# Design review: a helical minibinder against a DUF2141 domain-containing protein

The target is a DUF2141 domain-containing protein from an unclassified Ignavibacteriota bacterium, and the chain shown may be one domain of it. The binder is a 94-residue helical minibinder.

Target sequence: MIKIIVMTMLLLTTASSKHTLTVEVENVDPGKGTVYLAFYDNKDDFLDHDNTTFFKAVKADSKVLKVTIPNVKKGWWAMAVLQDENGNKKMDYNFFGAPKENFGFSNNPRIFMAEPSYDECKFYLQSDTTIKVDID

Starting binder sequence: SKRDERMVEEAVKIFKETLEKIEKEEEKTKKNPAMEQIKLILKGVVEDPEPNKKQVIFSFMQLSRILKKNPDNKDVVKILDDIFKETEEKIMKI

A model of the two together, with the target as the first chain:
Amino acid sequence: MIKIIVMTMLLLTTASSKHTLTVEVENVDPGKGTVYLAFYDNKDDFLDHDNTTFFKAVKADSKVLKVTIPNVKKGWWAMAVLQDENGNKKMDYNFFGAPKENFGFSNNPRIFMAEPSYDECKFYLQSDTTIKVDID
Amino acid sequence: SKRDERMVEEAVKIFKETLEKIEKEEEKTKKNPAMEQIKLILKGVVEDPEPNKKQVIFSFMQLSRILKKNPDNKDVVKILDDIFKETEEKIMKI
């Protein structure tokens, strides 16, 4: 009885709390600027440029980009992607104008008249994971 | 696609009509910052010689954010609710 409880508790304490997240960004326009990825680990900060948990910027050098991010904590995440062709923008939905650049969100929600919610975009990271995000 | 092209065409018509309404009302009242933001967003699509679906969708997301940030501005609420209602009636059926 006691040995079984200790083994169960040891198994719970040995589970990794950090994992590798790979994002495959699909339908990039190759050769056109920079692809920004913005990550959010909580609902209240979702799509708030000033409170992004972390971000990545990678060259738009192929139609599909594999962005490998080590040491991402276990838990709920959501993310957004923007291809900035001119290098004069960031992932900031407060920018006014009508950009033609590709953008997308985790889980590829249908978007028409409102920003997607965190709940529509969230995914649970509990092991090394690959997600696909379509920015067409 | 031809469906996307029709959606974009209808959105441009709605945005152009809305710009005309805003400009007419501003002849009668003081301008405000939220309405200036709305005009910039609408003009970005209306004045583009080759508008596309991504611009239209992005514009709706920006307008939705302005509505959420200005719940007590009756002029903003009125104009944006009218845009979204007309969009549902004309575009969501395409």
């Amino acid at each position: 009885m006691i040995k079984i409880i200790v083994m169960t508790m040891l198994l719970l304490t040995t589970a990794s709390s950090k994992h590798t997240l790979t994002v495959e960004v699909e339908n990039v326009d190759p050769g056109k600027g920079t692809v920004y990825l913005a990550f959010y680990d909580n609902k209240d900060d979702f799509l708030d440029h000033d409170n992004t948990t972390f971000f990545k910027a990678v060259k738009a050098d192929s139609k599909v980009l594999k962005v490998t991010i080590p040491n991402v904590k276990k838990g709920w995440w959501a993310m957004a992607v923007l291809q900035d062709e001119n290098g004069n923008k960031k992932m900031d939905y407060n920018f006014f104008g009508a950009p033609k650049e590709n953008f997308g969100f985790s889980n590829n929600p249908r978007i028409f008249m409102a920003e997607p919610s965190y709940d529509e975009c969230k995914f649970y990271l509990q092991s090394d994971t690959t997600i696909k995000v379509d920015i067409d | 696609s031809k469906r996307d092209e029709r959606m974009v065409e209808e959105a441009v018509k709605i945005f152009k009509e809305t710009l005309e309404k805003i400009e007419k009302e501003e002849e009668k009242t003081k301008k405000n910052p939220a309405m200036e933001q709305i005009k910039l967003i609408l003009k970005g699509v209306v004045e583009d010689p080759e508008p596309n679906k991504k611009q239209v969708i992005f514009s709706f997301m920006q307008l939705s954010r302005i509505l959420k940030k200005n719940p007590d501005n009756k002029d903003v609420v009125k104009i944006l609710d009218d845009i979204f209602k007309e969009t549902e009636e004309k575009i969501m059926k395409i």

Structures and outcomes alike are computed, not measured: each effect comes from comparing how a structure prediction model judged the interfaces. Whether any of these designs binds in reality is unknown.

## The site and the starting contacts

The target's site is mostly loop. Its greasy part is formed by Y93, P99, F103, F105, I111, F112 and M113. Charged residues lie around it: K100, E101, E115 and D136.

In the starting binder, helix 3 did most of the work. I57, F58, F60 and M61 covered the greasy surface, while K54 paired with the target's D136 and R65 with its E115. Helix 4 added F84, T87, E88, I91 and M92 against F112 and M113. In the loop before helix 3, D48 formed a salt bridge with K100, and the backbone of E50 hydrogen-bonded to the same lysine.

## The middle of helix 3

The first step was M61F, in the middle of helix 3. Note: this replacement is expected to strengthen the complex with the target, and it was carried forward. M61 had touched the target's F103, F105, I111 and E115. F61 kept all four and added Y93 and A114. The likely reason is that a flat aromatic ring suits a surface rich in aromatic side chains.

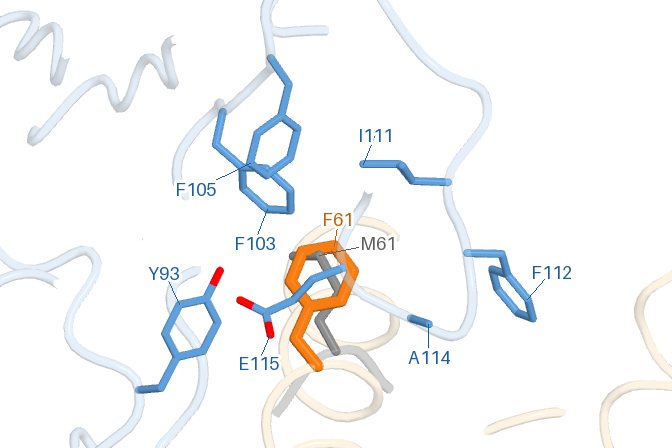
M61F on helix 3, with the old side chain in gray, the new one in orange and the target's residues, including F103, F105, I111 and E115, in blue. In every panel, a dashed line is a polar contact in that particular model; the discussion ignores those that don't recur across predictions.

The next step paired I57M with F61L, one helical turn apart. With both introduced into the current lead, binding to the target was predicted to be much weakened, so neither was kept. I57 had rested on F103, and F61 on the wider group around it. The model could not place the new side chains with confidence, so there are no new contacts to compare. Both replacements were greasy for greasy, which suggests that shape matters here, but the pair was not separated.

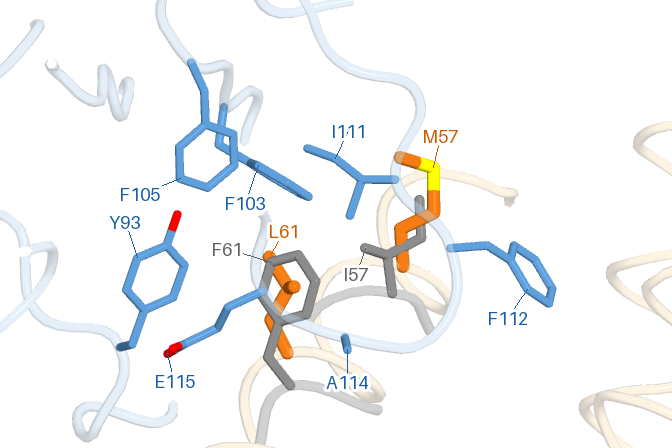
I57M and F61L on helix 3, near the target's Y93, F103, F105, I111 and E115.

## Helix 2, helix 4 and the charged rim

G44S on helix 2 and T87G on helix 4 were tried together. Our model suggests that the pair enhances recognition of the target, and both entered the current lead. G44 had made no steady contact. S44 touched the target's G97, and its side chain hydrogen-bonded to the backbone of A98. T87 had covered F112 and M113, whereas G87 only grazed M113. A side chain's hydrogen bond to the backbone of K100 was also lost, at N52. The new polar contact at S44 may have helped, but the two replacements were never tested apart.

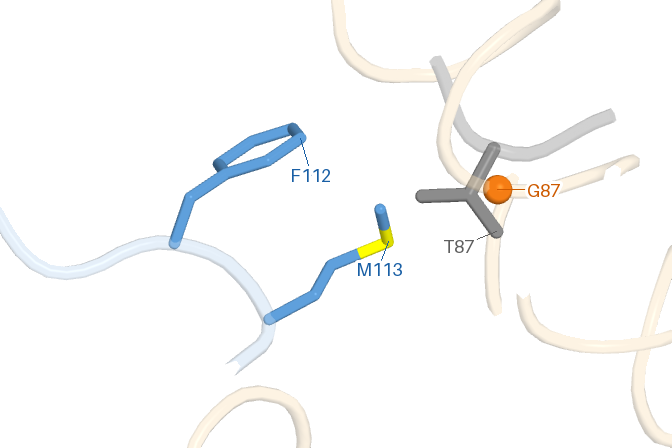
T87G on helix 4, facing the target's F112 and M113.

F61R and R65L, both on helix 3, came next. With them, the predicted affinity of the binder for the target fell sharply, and the current lead stood. F61 had covered F103, F105, I111, A114 and E115. R65 had hydrogen-bonded through its side chain to the backbone of L47, touched Y93 and formed a salt bridge with E115. Neither new side chain could be placed reliably. A charge set among F103, F105 and I111 is a plausible cost, though the share of each replacement is unknown.

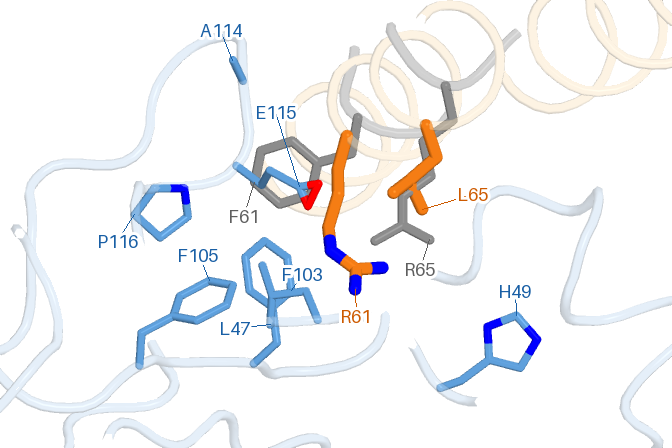
F61R and R65L on helix 3, near the target's L47, F103, F105 and E115.

K54D, at the start of helix 3, was combined with M92Q on helix 4. Due to this pair, the interaction was predicted to be badly undermined, and it was dropped. K54's side chain had hydrogen-bonded to the backbones of F103 and I135 and lain against F103 and D136. D54 kept only F103 and added E101. Q92 still touched F112, as M92 had. An aspartate near the target's E101 and D136 probably meets repulsion where lysine met attraction, although M92Q may have contributed.

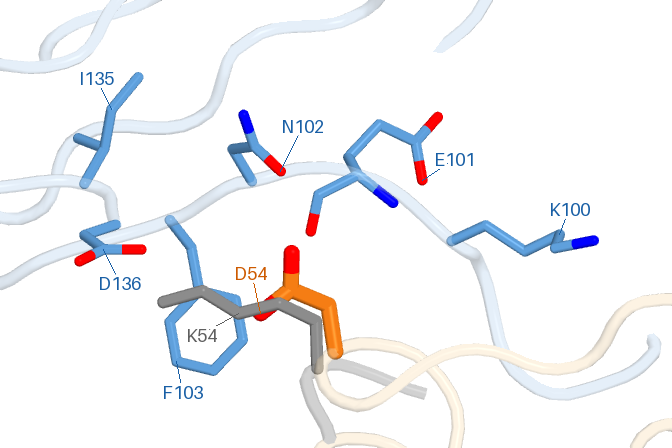
K54D on helix 3, beside the target's K100, E101, N102, F103, I135 and D136.

## Helix 2 and the loop at F96 to A98

V45L, on helix 2, was tried alone. Note: this replacement is expected to weaken the complex with the target, and it was not kept. V45 had only brushed the target's A98, and L45 had no steady contact at all. Nearby, K54 gained contact with K100 but lost its hydrogen bond to the backbone of F103. The larger side chain may fit less well here, but these small shifts explain the result only in part.

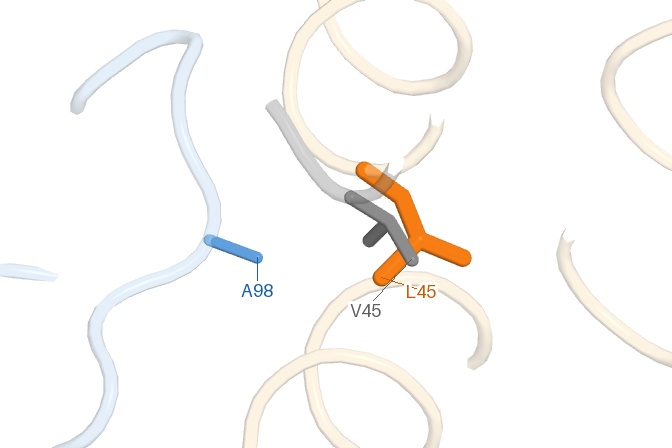
V45L on helix 2, next to the target's A98.

L40T on helix 2 and Q62A on helix 3 followed as a pair. When they were introduced into the current lead, predicted binding was left essentially unchanged, and they were not carried forward. T40 still touched F96, as L40 had. Q62 had used its side chain to hydrogen-bond to the backbone of G97, while A62 only skimmed Y93. K54 gained contact with K100, which may have made up for some of that loss.

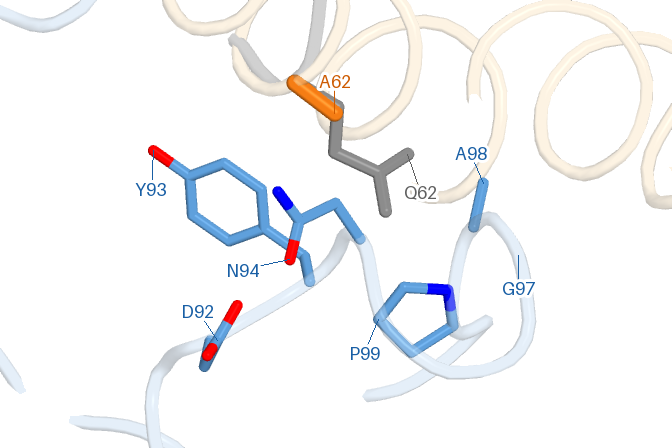
Q62A on helix 3, near the target's Y93, G97, A98 and P99.

## Helix 4 and the loop before helix 3

F61E on helix 3 was tried with I91Y on helix 4. Our model suggests that this pair severely hinders recognition of the target, and the current lead stayed in place. F61 had been in its usual greasy surroundings, and I91 had rested on F112. The new side chains had no dependable placement. A glutamate at 61 would bring negative charge close to the target's E115, a likely penalty, but I91Y was not tested separately.

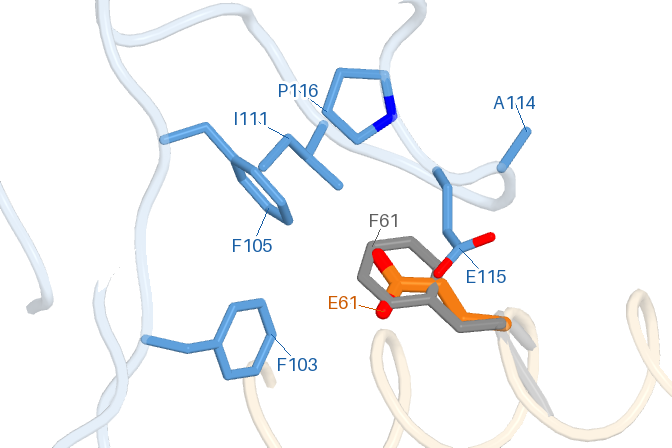
F61E on helix 3, laid onto the earlier design's pose, with the target's F103, F105, I111 and E115.

The next pair was E50W, in the loop before helix 3, and I91F on helix 4. With it, the computed affinity for the target stayed about where it was, so it was set aside. Position 50 reaches K100 through its own backbone, and that hydrogen bond survived. F91 kept F112 and added M113, while Q55 gained P99. The added contacts brought no clear predicted benefit.

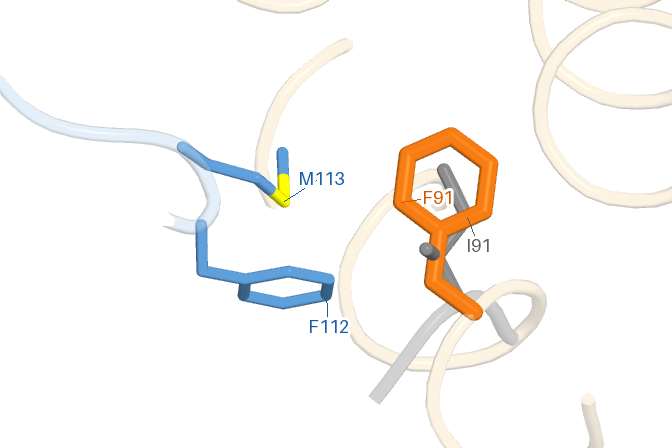
I91F on helix 4, against the target's F112 and M113.

## Helix 3, positions 54 to 61

F61M was then tried alone, restoring the starting residue in the improved background. Due to this replacement, the interaction was predicted to be undermined, and F61 was retained. M61 kept F103, F105, I111 and E115 but lost A114, which S64 picked up. Q62 gained a side-chain hydrogen bond to the backbone of F96, while L40 lost its contact with F96. Losing the aromatic ring is the likeliest cause, since most of the contacts remained.

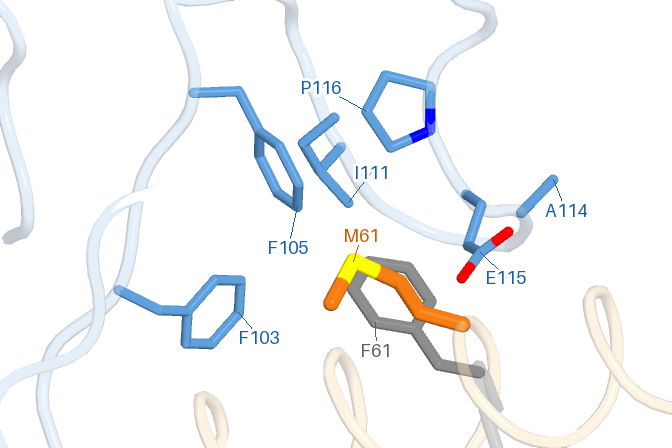
F61M on helix 3, among the target's F103, F105, I111, A114 and E115.

K54Y and F60S, both on helix 3, were combined. Note: this pair is expected to weaken the complex with the target by a wide margin, and it was rejected. Y54 touched E101, N102, F103 and D136, hydrogen-bonded to D136, and kept its side-chain bond to the backbone of I135. S60 still met M113 and hydrogen-bonded to its backbone. S44, however, lost its contacts with G97 and A98. The number of contacts does not explain so large a drop. Losing a positive charge at 54 and a large greasy ring at 60 are both plausible causes.

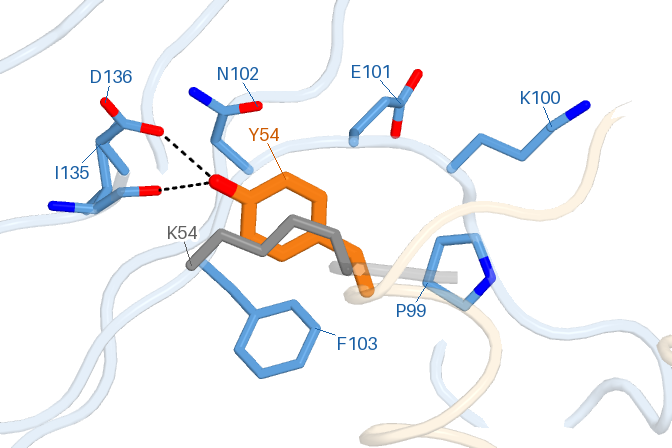
K54Y on helix 3, near the target's K100, E101, N102, F103, I135 and D136.

F61H was a single replacement. When it was introduced into the current lead, predicted binding was left essentially unchanged, and F61 stayed. H61 gave up F103, F105 and I111, kept A114 and E115, and used its side chain to hydrogen-bond to the backbones of F112 and A114. Those polar bonds may have offset the lost greasy contact.

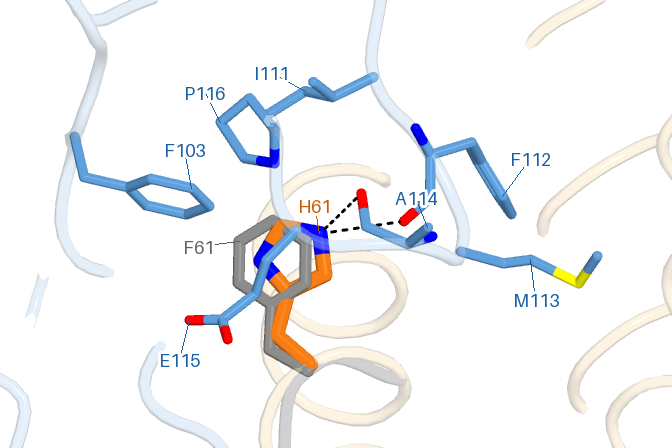
F61H on helix 3, near the target's F103, I111, F112, A114 and E115.

## Helix 1

V8T, on helix 1, was tried alone. Our model suggests that it enhances recognition of the target, and T8 joined the current lead. V8 had made no steady contact, and T8 only grazed F112. So slight a change at the interface does not account for the gain.

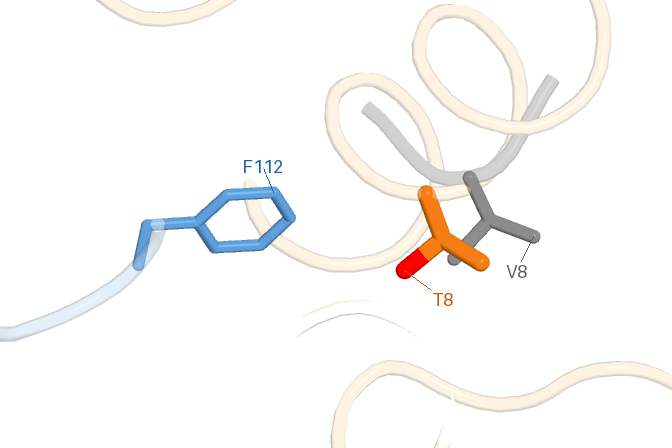
V8T on helix 1, with the target's F112.

## Along helix 3

K53N and F61M were tried together. With them, the predicted affinity for the target fell heavily, and neither was kept. K53 had lightly touched F112 and D136, and N53 touched nothing steadily. M61 lost only A114. K54 exchanged its side-chain bonds to the backbones of F103, I135 and D136 for a hydrogen bond to N102 and a salt bridge with D136. F61M had already looked harmful alone, but how much K53N added is unclear.

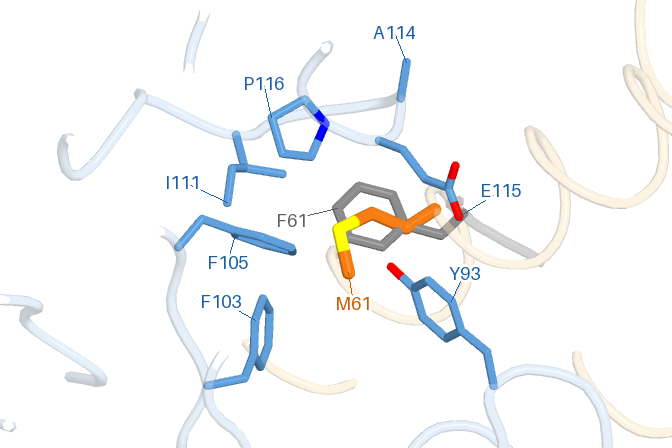
F61M on helix 3, near the target's Y93, F103, F105, I111, A114 and E115.

R65F came next, toward the far end of helix 3. Due to this replacement, the interaction was predicted to be essentially undisturbed, and R65 was kept. The salt bridge with E115 and the side-chain hydrogen bond to the backbone of L47 both disappeared. F65 kept Y93 and added N94. Aromatic contact with Y93 may have compensated for the lost charge pairing.

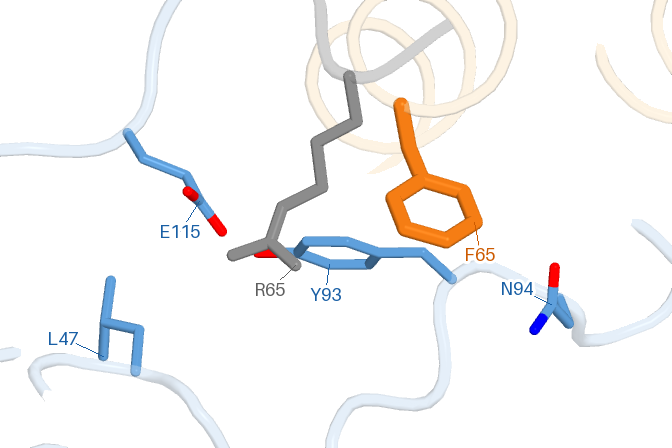
R65F on helix 3, beside the target's L47, Y93, N94 and E115.

F60M followed, also alone. Note: this replacement is expected to weaken the complex with the target substantially, and F60 was retained. F60 had covered both F112 and M113. M60 held only M113, and M92 on helix 4 lost M113 as well. The missing ring against F112 is the probable reason.

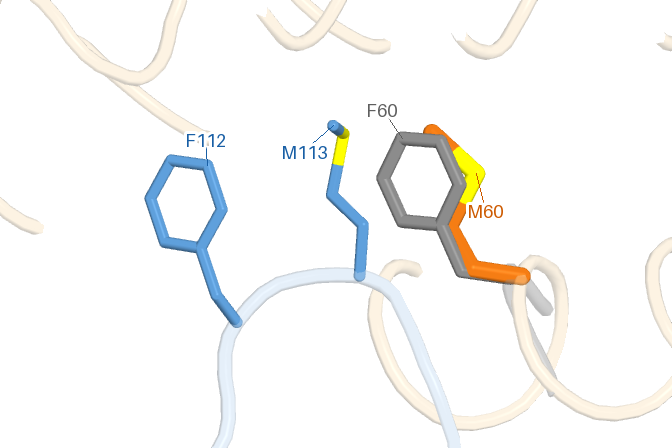
F60M on helix 3, facing the target's F112 and M113.

F58L was the next single replacement. When it was introduced into the current lead, predicted binding to the target improved, and L58 was carried forward. F58 had touched Y93 and P99, and L58 kept both and added F103. In exchange, F61 lost F103 and R65 lost Y93. The smaller leucine may fit this spot more closely.

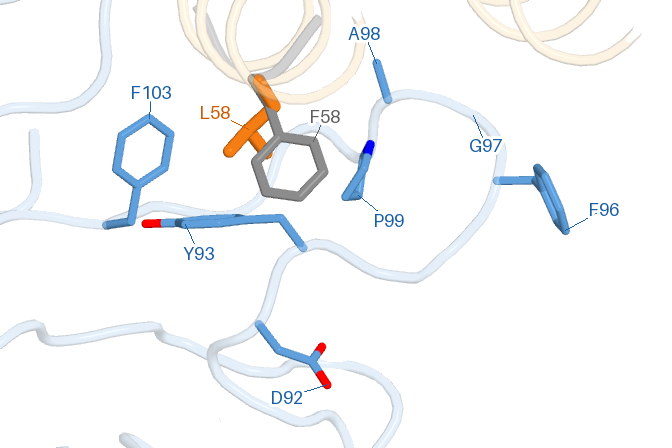
F58L on helix 3, near the target's Y93, F96, P99 and F103.

## The loop before helix 3, and position 61

E50W was now tried by itself. Our model suggests that it does not affect recognition of the target, so E50 stayed. The hydrogen bond from the backbone at 50 to K100 was again preserved, which probably explains the tolerance. Elsewhere, K54 lost K100 and M92 lost F112.

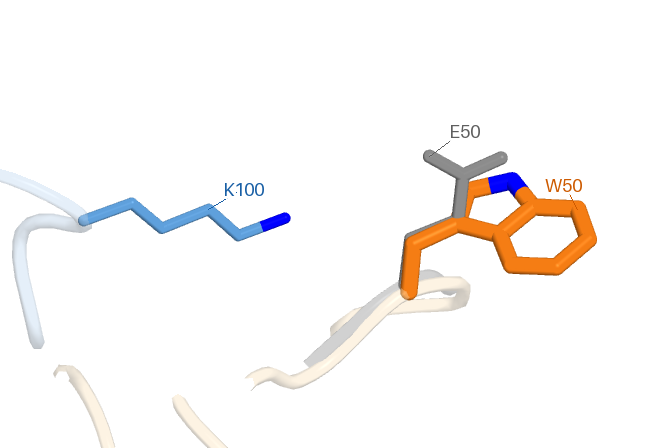
E50W in the loop before helix 3, with the target's K100.

F61M was tested once more, now beside L58. With it, the predicted affinity for the target dropped a long way, and F61 was kept. M61 touched F103, F105 and E115 but lost A114. K54 lost K100 and its side-chain bond to the backbone of F103, and L58 lost P99. Again, a flexible methionine seems a poor stand-in for the ring.

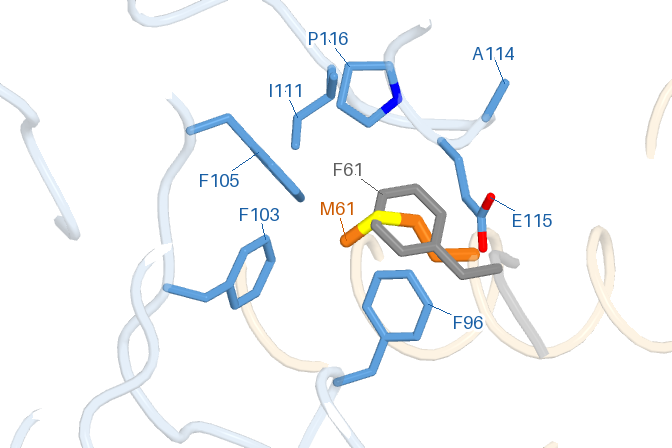
F61M on helix 3, near the target's F96, F103, F105, I111, A114 and E115.

## The final design

The last lead was the best overall, predicted to be far better than the start. It carries M61F, G44S, T87G, V8T and F58L.

Final binder sequence: SKRDERMTEEAVKIFKETLEKIEKEEEKTKKNPAMEQIKLILKSVVEDPEPNKKQVILSFFQLSRILKKNPDNKDVVKILDDIFKEGEEKIMKI

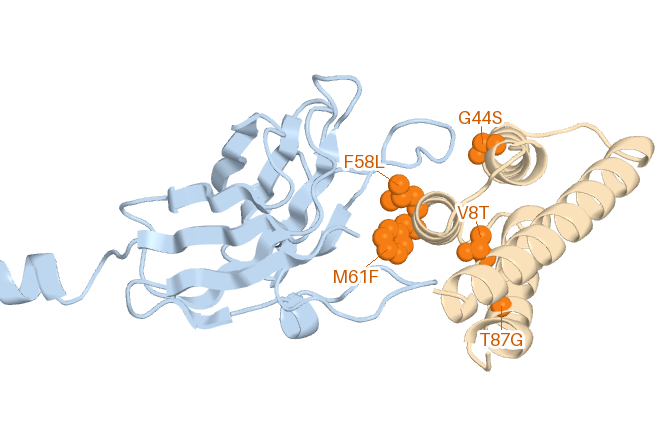
The whole final complex, with the target in pale blue, the binder in pale orange and the side chains that differ from the start as orange spheres.

## What this target wants from a binder

The predictions favor a greasy, largely aromatic face on helix 3. Position 61 favors phenylalanine: methionine looked worse in every comparison, and histidine merely held level. Leucine, arginine and glutamate there appeared only in pairs that failed badly, so they are risky rather than individually condemned. Position 60 also favors phenylalanine, against the target's F112 and M113. Position 58 favors leucine over phenylalanine, so a bigger ring is not always better.

At position 54, lysine is favored, close to the target's D136 and within reach of the backbones of F103 and I135. Aspartate and tyrosine both came with large predicted losses, though each had a partner replacement. Position 65 tolerated either arginine, which pairs with E115, or phenylalanine, which lies on Y93.

Position 50 tolerated tryptophan because, it seems, its contact with K100 comes from the backbone. D48 adds a salt bridge to that lysine and was never varied. On helix 4, I91 and M92 cover F112, and phenylalanine at 91 was harmless in the one pair that included it.

The gains from S44 with G87, and from T8, are less well understood. None of the three has a steady contact in the final model, so they are better kept than turned into rules. What the predictions advise against is trimming the rings at 60 and 61, placing negative charge near E101, E115 or D136, and enlarging V45. One loose end is R3 on helix 1, which sits close to the target's R110, a like charge that no step addressed.